User: The target is aminopyrimidine aminohydrolase from Lactobacillales: MLFTELAREKSAKYWEMSFEHPFIEGLVTGNLSSDVFRYYLLQDRYYLEHFSKLYLYIAEKTEDKMIREHLKLNAEELKEGEIFIREGFFRDLDITEQEISETAIAPTAYHYVSHMYRQLVDGTVNTAIAGMLPCAWLYHEIGLRLIDRGSSNALYQRWIETYASEEAAAQIEKECAIINQLYQESNESEREKMLEAFVISSKMEYEFWEMSMNLEKW

The starting binder is a nanobody: QVQLVESGGGLVQAGGSLRLSCAVSGRTAVVKAVGWFRQAPGKEREFVATIRLRDDKTLYADSVKGRFTISRDTAKNMVFLQMNSLKIEDTALYYCAVMFLFPGNASTRPEWYAYWGQGTQVTVSS

Where do they meet?

Reply: At a mostly helical, acidic site. The target presents Glu76, Glu77 and Glu80 near Phe84 and Ile85, and another stretch running from Arg158 to Glu167. Numbering is sequential along each chain, rather than by an antibody scheme. The structures and all effects on binding are computed predictions, not measurements.

User: What happens with the nanobody carrying serine in place of Arg52, arginine in place of Phe100 and methionine in place of Phe102?

Reply: It ranks far worse than the start, with no reliable binding pose. Originally, Arg52 in CDR2 forms a salt bridge with the target's Glu166. In CDR3, Phe100 rests against the target's Glu80 and Gly81, while Phe102 grazes Ser165 and Glu167. Losing the bridge or the aromatic packing could matter, but the effects cannot be separated.

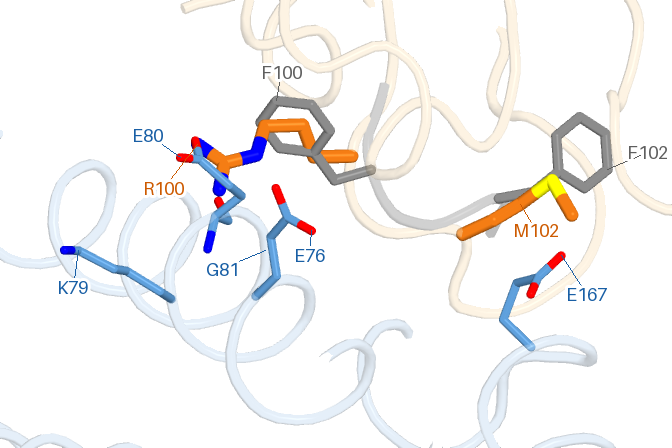
Arginine at 100 and methionine at 102 are overlaid on the earlier pose near target Glu80, Gly81 and Glu167, with old side chains gray, new ones orange and target residues blue. Dashes in these pictures mark polar contacts in a single prediction; the discussion ignores those that don't recur across predictions.

User: How about threonine in place of Val30?

Reply: This is predicted to stabilize the complex and becomes the current lead. Valine, in CDR1, lies against the target's Glu76, Glu77 and Glu80. Threonine has a similar shape and still packs against Glu76 and Glu77, but adds a hydrogen bond to Glu80. A hydroxyl probably suits these carboxylates better than a methyl. The binder's Leu101 also gains contact with target Gly81.

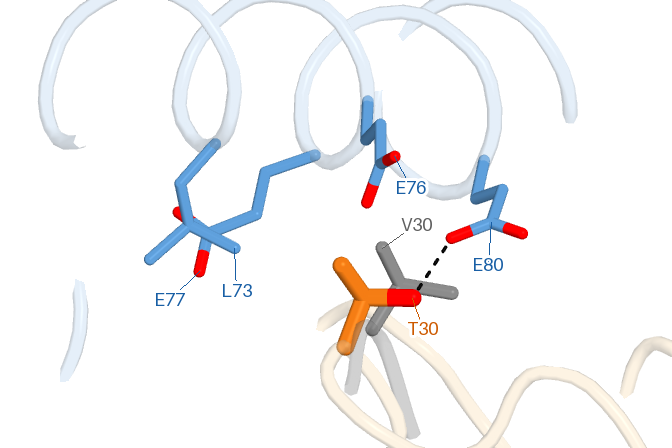
Threonine in place of Val30 is shown with target Leu73, Glu76, Glu77 and Glu80.

User: And serine in place of Arg27, tryptophan in place of Phe100 and tyrosine in place of Trp112?

Reply: The combination is computed to be highly unfavorable, leaving no dependable pose. In the current lead, CDR1's Arg27 pairs with target Glu76, Phe100 meets target Glu80, and CDR3's Trp112 lies across the target's Ile85, Arg158, Glu161 and Thr162. Any of these disruptions could be responsible.

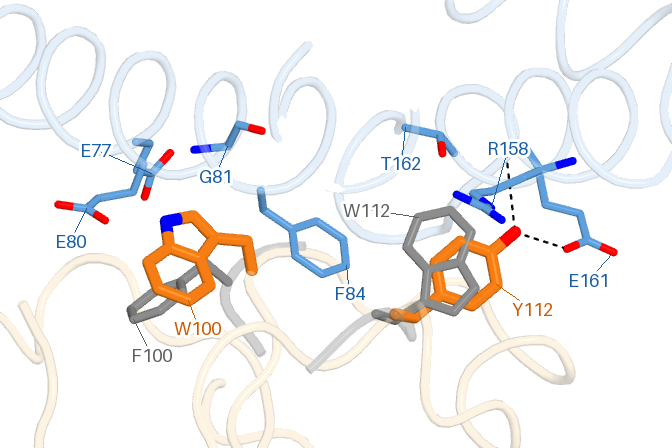
Tyrosine at 112 and tryptophan at 100 appear with target Glu80, Phe84, Arg158, Glu161 and Thr162.

User: What of histidine in place of Arg52, histidine in place of Phe102 and lysine in place of Trp112?

Reply: That design ranks far worse and cannot be placed with confidence. Phe102 makes only glancing contact, so the likelier costs are Arg52's bridge to target Glu166 and Trp112's broad packing. Histidine is shorter than arginine and mostly neutral, and lysine has no flat ring.

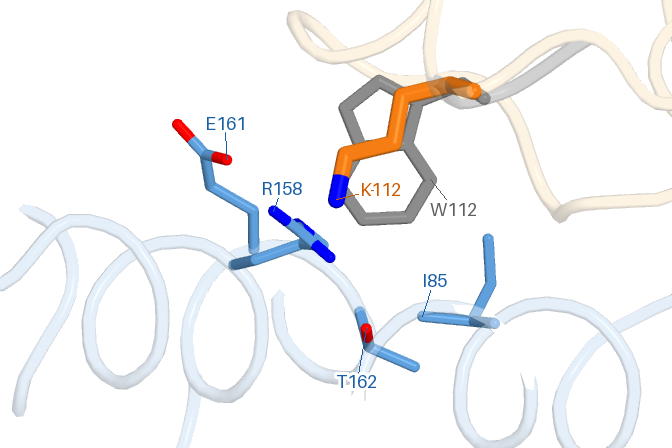
Lysine in place of Trp112 is overlaid on the earlier pose beside target Ile85, Arg158, Glu161 and Thr162.

User: And histidine in place of Trp112 alone?

Reply: This is predicted to be very harmful, and no trustworthy pose remains. One substitution is enough here, suggesting that a smaller, more polar ring cannot match tryptophan's coverage of target Ile85 and the patch around Thr162.

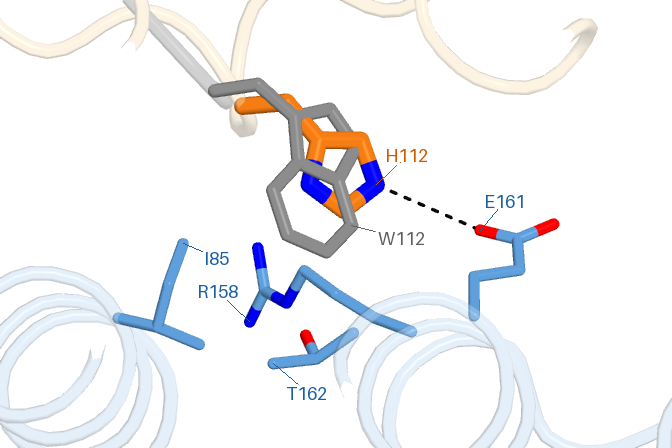
Histidine in place of Trp112 is drawn with target Ile85, Arg158, Glu161 and Thr162.

User: What does asparagine in place of Ala106 do?

Reply: It ranks worse than the current lead. Alanine, in CDR3, touches the target's Glu161, and asparagine keeps that contact while adding a hydrogen bond to it. The contacts do not explain the decline, but an extra hydrogen bond evidently guarantees nothing.

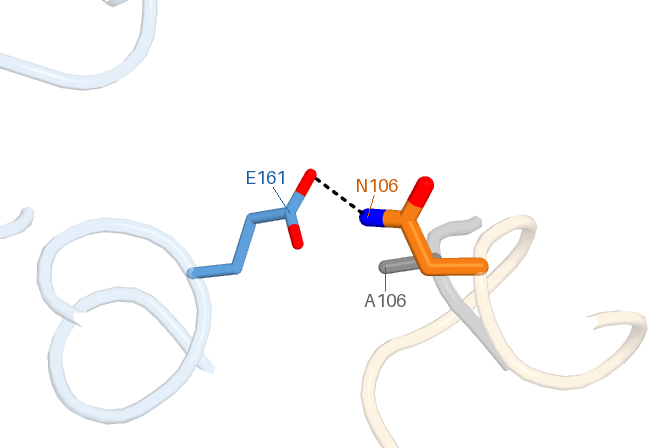
Asparagine in place of Ala106 sits beside target Glu161.

User: How does threonine in place of Lys32 fare, together with tyrosine in place of Pro103?

Reply: The pair is predicted to destabilize the complex. CDR1's Lys32 bridges to target Glu77, whereas threonine only rests against target Glu167. In CDR3, proline brushes target Glu161, while tyrosine covers Ile147, Glu161, Ala164 and Ser165.

Elsewhere in the binder, Arg27 gains packing with target Glu76 and Phe102 a backbone hydrogen bond with Glu166, but Leu101 and Ala106 lose touch with target Thr162 and Glu161, respectively. The lost bridge or a shifted loop may outweigh the gains.

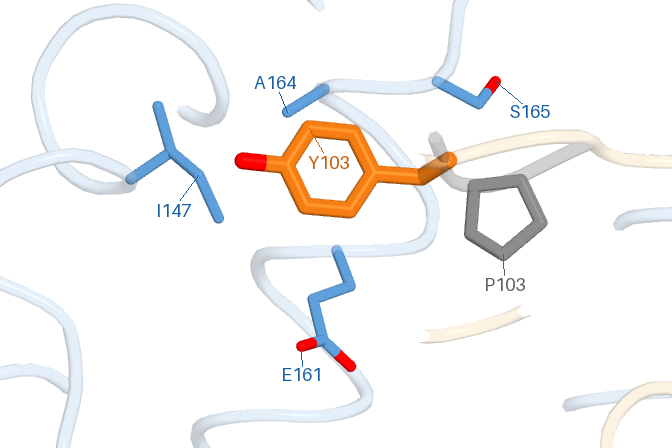
Tyrosine in place of Pro103 is shown with target Ile147, Glu161, Ala164 and Ser165.

User: What about leucine in place of Phe102 and alanine in place of Gly104?

Reply: These are computed to be favorable, and the design becomes the current lead. Where phenylalanine only grazes the target, leucine packs against Glu167 and makes a backbone hydrogen bond to Ser165. Glycine has no steady contact, but alanine meets the target's Ile147 and Ala164 and bonds backbone to backbone with Glu161.

The binder's Lys32 gains a bridge to target Glu167, Leu101 reaches Glu82, and Pro103 settles against Glu161, which Ala106 leaves. CDR3 seems to seat more closely, though neither substitution can take sole credit.

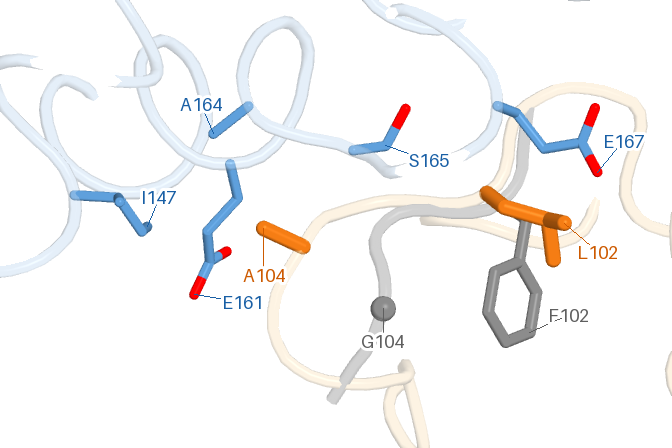
Alanine at 104 and leucine at 102 appear with target Ile147, Glu161, Ala164, Ser165 and Glu167.

User: And serine in place of Glu111 with tyrosine in place of Trp112?

Reply: A strongly destabilizing effect is predicted. Glu111, in CDR3, skims the target's Phe84, Ile85 and Arg158, and serine skims only Phe84. Tyrosine keeps tryptophan's packing against target Ile85 and Arg158 and hydrogen bonds to Glu161, but no longer packs against Glu161 or Thr162. This fits a need for the larger ring, although serine may contribute.

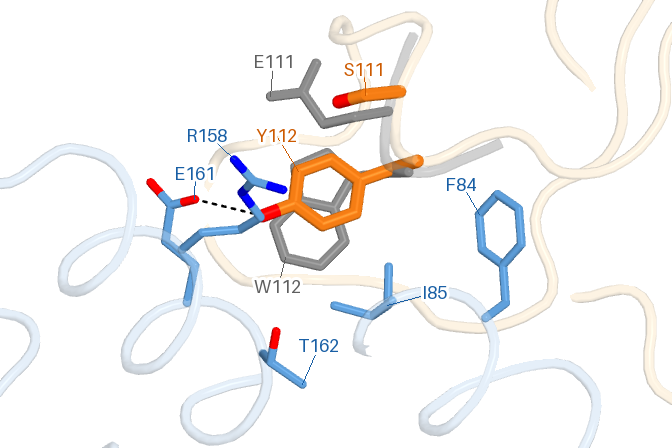
Tyrosine at 112 and serine at 111 are drawn with target Phe84, Ile85, Arg158, Glu161 and Thr162.

User: What comes of aspartate in place of Thr30 and lysine in place of Leu102?

Reply: The design ranks far worse, without a credible pose. Aspartate replaces the hydrogen bond donor to target Glu80 with a negative charge among glutamates, so repulsion is plausible. Lysine may also disturb leucine's fit at target Ser165 and Glu167.

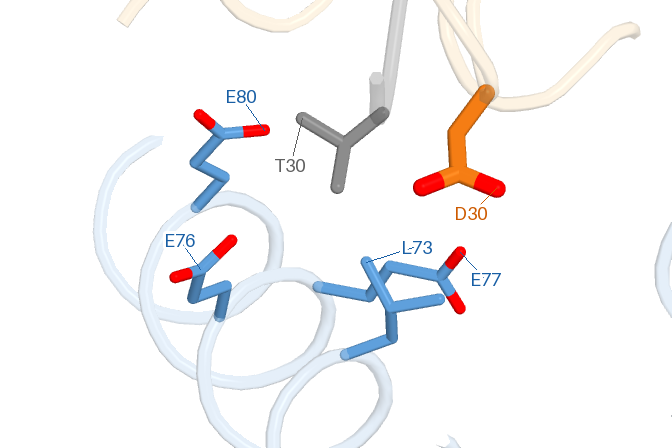
Aspartate in place of Thr30 is shown with target Leu73, Glu76, Glu77 and Glu80.

User: How about threonine in place of Leu101?

Reply: It is predicted to be harmful. This CDR3 leucine nestles against the target's Gly81, Glu82 and Thr162, while threonine only brushes those and Ile85. The shorter, more polar side chain probably leaves the space underfilled.

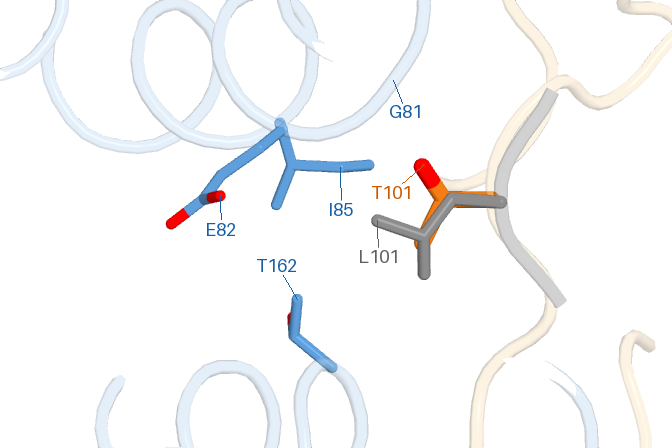
Threonine in place of Leu101 appears with target Gly81, Glu82, Ile85 and Thr162.

User: And isoleucine in place of Met99, glutamate in place of Thr108 and glutamate in place of Pro110?

Reply: Together they are predicted to be helpful and carry forward into the current lead. None of these CDR3 positions touches the target steadily, before or after, and the binder's Lys32 loses its bridge to target Glu167. The contacts do not account for the gain, though an effect on loop shape is possible.

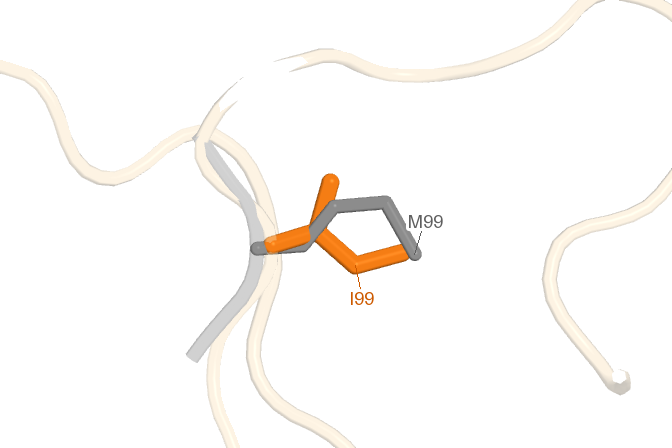
Isoleucine in place of Met99 is shown, with no target residue close enough to draw.

User: What about methionine in place of Thr30, glutamine in place of Glu111 and glutamate in place of Tyr113?

Reply: This set is computed to be very unfavorable, and its pose is uncertain. Methionine lacks threonine's hydroxyl for target Glu80. In the current lead, Glu111 packs and forms a salt bridge with target Arg158, a charge pairing glutamine cannot make. CDR3's Tyr113 only grazes target Phe84. No single cause is isolated.

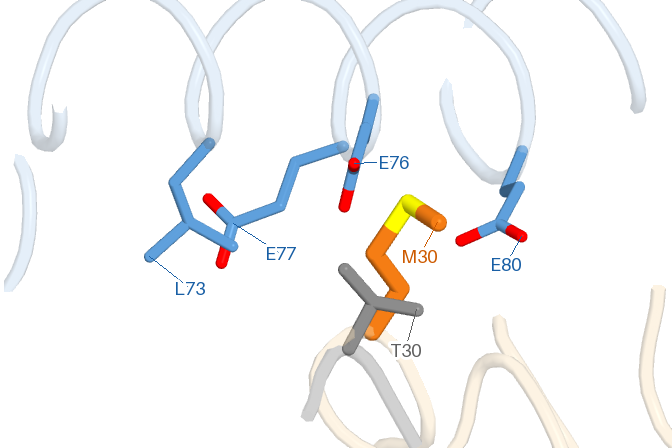
Methionine in place of Thr30 is overlaid on the earlier pose near target Leu73, Glu76, Glu77 and Glu80.

User: And alanine in place of Thr30 with phenylalanine in place of Ala114?

Reply: The pair ranks far worse. Alanine at 30 touches target Glu76 and Glu77 but gives up the hydrogen bond to Glu80. At 114, in CDR3, phenylalanine meets target Phe84 just as alanine does, and the binder's Glu111 loses its packing against target Arg158. The missing hydroxyl, the added bulk or both may be responsible.

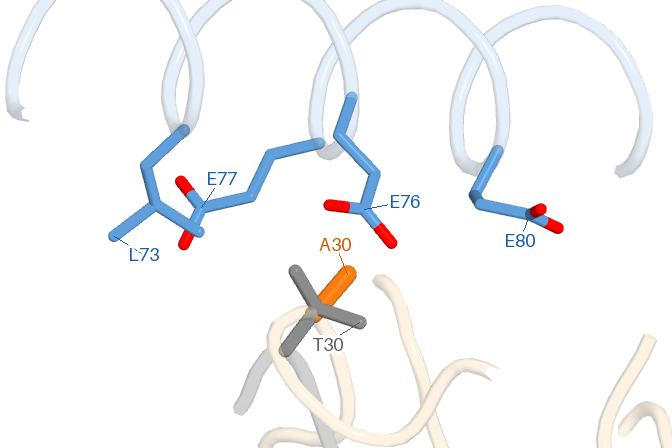
Alanine in place of Thr30 is drawn with target Leu73, Glu76, Glu77 and Glu80.

User: What happens with leucine in place of Arg52, serine in place of Pro103 and glutamine in place of Glu111?

Reply: They are predicted to destabilize the complex greatly. Leucine loses the bridge to target Glu166 and finds no steady partner. Glutamine loses the bridge to target Arg158 and merely brushes Phe84. Serine turns proline's packing on target Glu161 into light contact around it. The binder's Thr30 gains packing with target Glu76 as Arg27 loses it. The broken charge pairs are the likeliest cost.

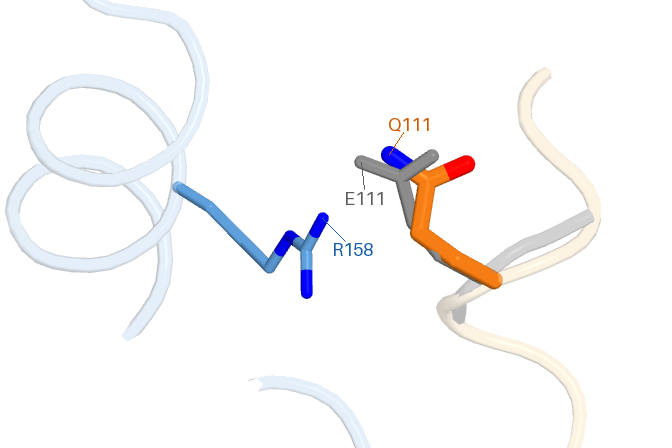
Glutamine in place of Glu111 is shown with target Arg158.

User: Which design is best overall?

Reply: The one with Thr30, Ile99, Leu102, Ala104, Glu108 and Glu110 ranks far better than the start and has a confidently predicted interface: QVQLVESGGGLVQAGGSLRLSCAVSGRTATVKAVGWFRQAPGKEREFVATIRLRDDKTLYADSVKGRFTISRDTAKNMVFLQMNSLKIEDTALYYCAVIFLLPANASEREEWYAYWGQGTQVTVSS

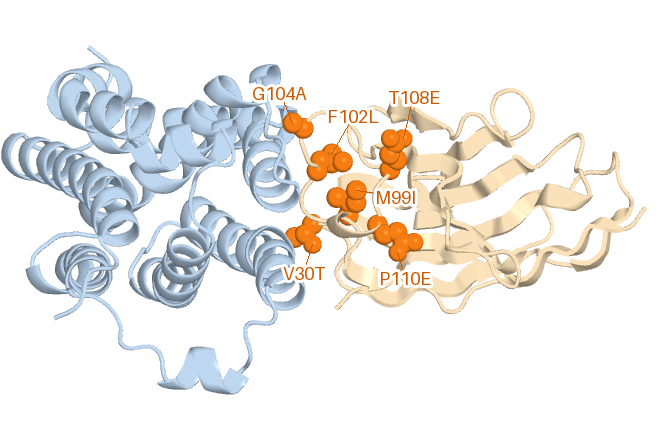
The final complex shows the target in pale blue, the binder in pale orange and the substituted side chains as orange spheres.

User: So what does this target want from a binder?

Reply: The predictions favor complementary charge around a closely packed CDR3. The binder's Arg27, Lys32, Arg52, Arg54 and Arg109 pair with the target's Glu76, Glu77, Glu166, Glu167 and Glu161, respectively, while binder Glu111 pairs with target Arg158. None of these charges is tested alone.

Single substitutions give the clearest preferences: a small hydroxyl side chain at 30 for target Glu80, leucine's nonpolar reach at 101, and tryptophan's broad ring at 112. Leu102 and Ala104 are favored as a pair, and Ile99, Glu108 and Glu110 as a group. The binder's Phe100, Pro103 and Ala114 complete the packing.

The predictions argue against shrinking 101 or 112 and, less directly, against removing salt bridges or placing an acid at 30. They also warn that added contacts, like those of asparagine at 106, need not improve a design.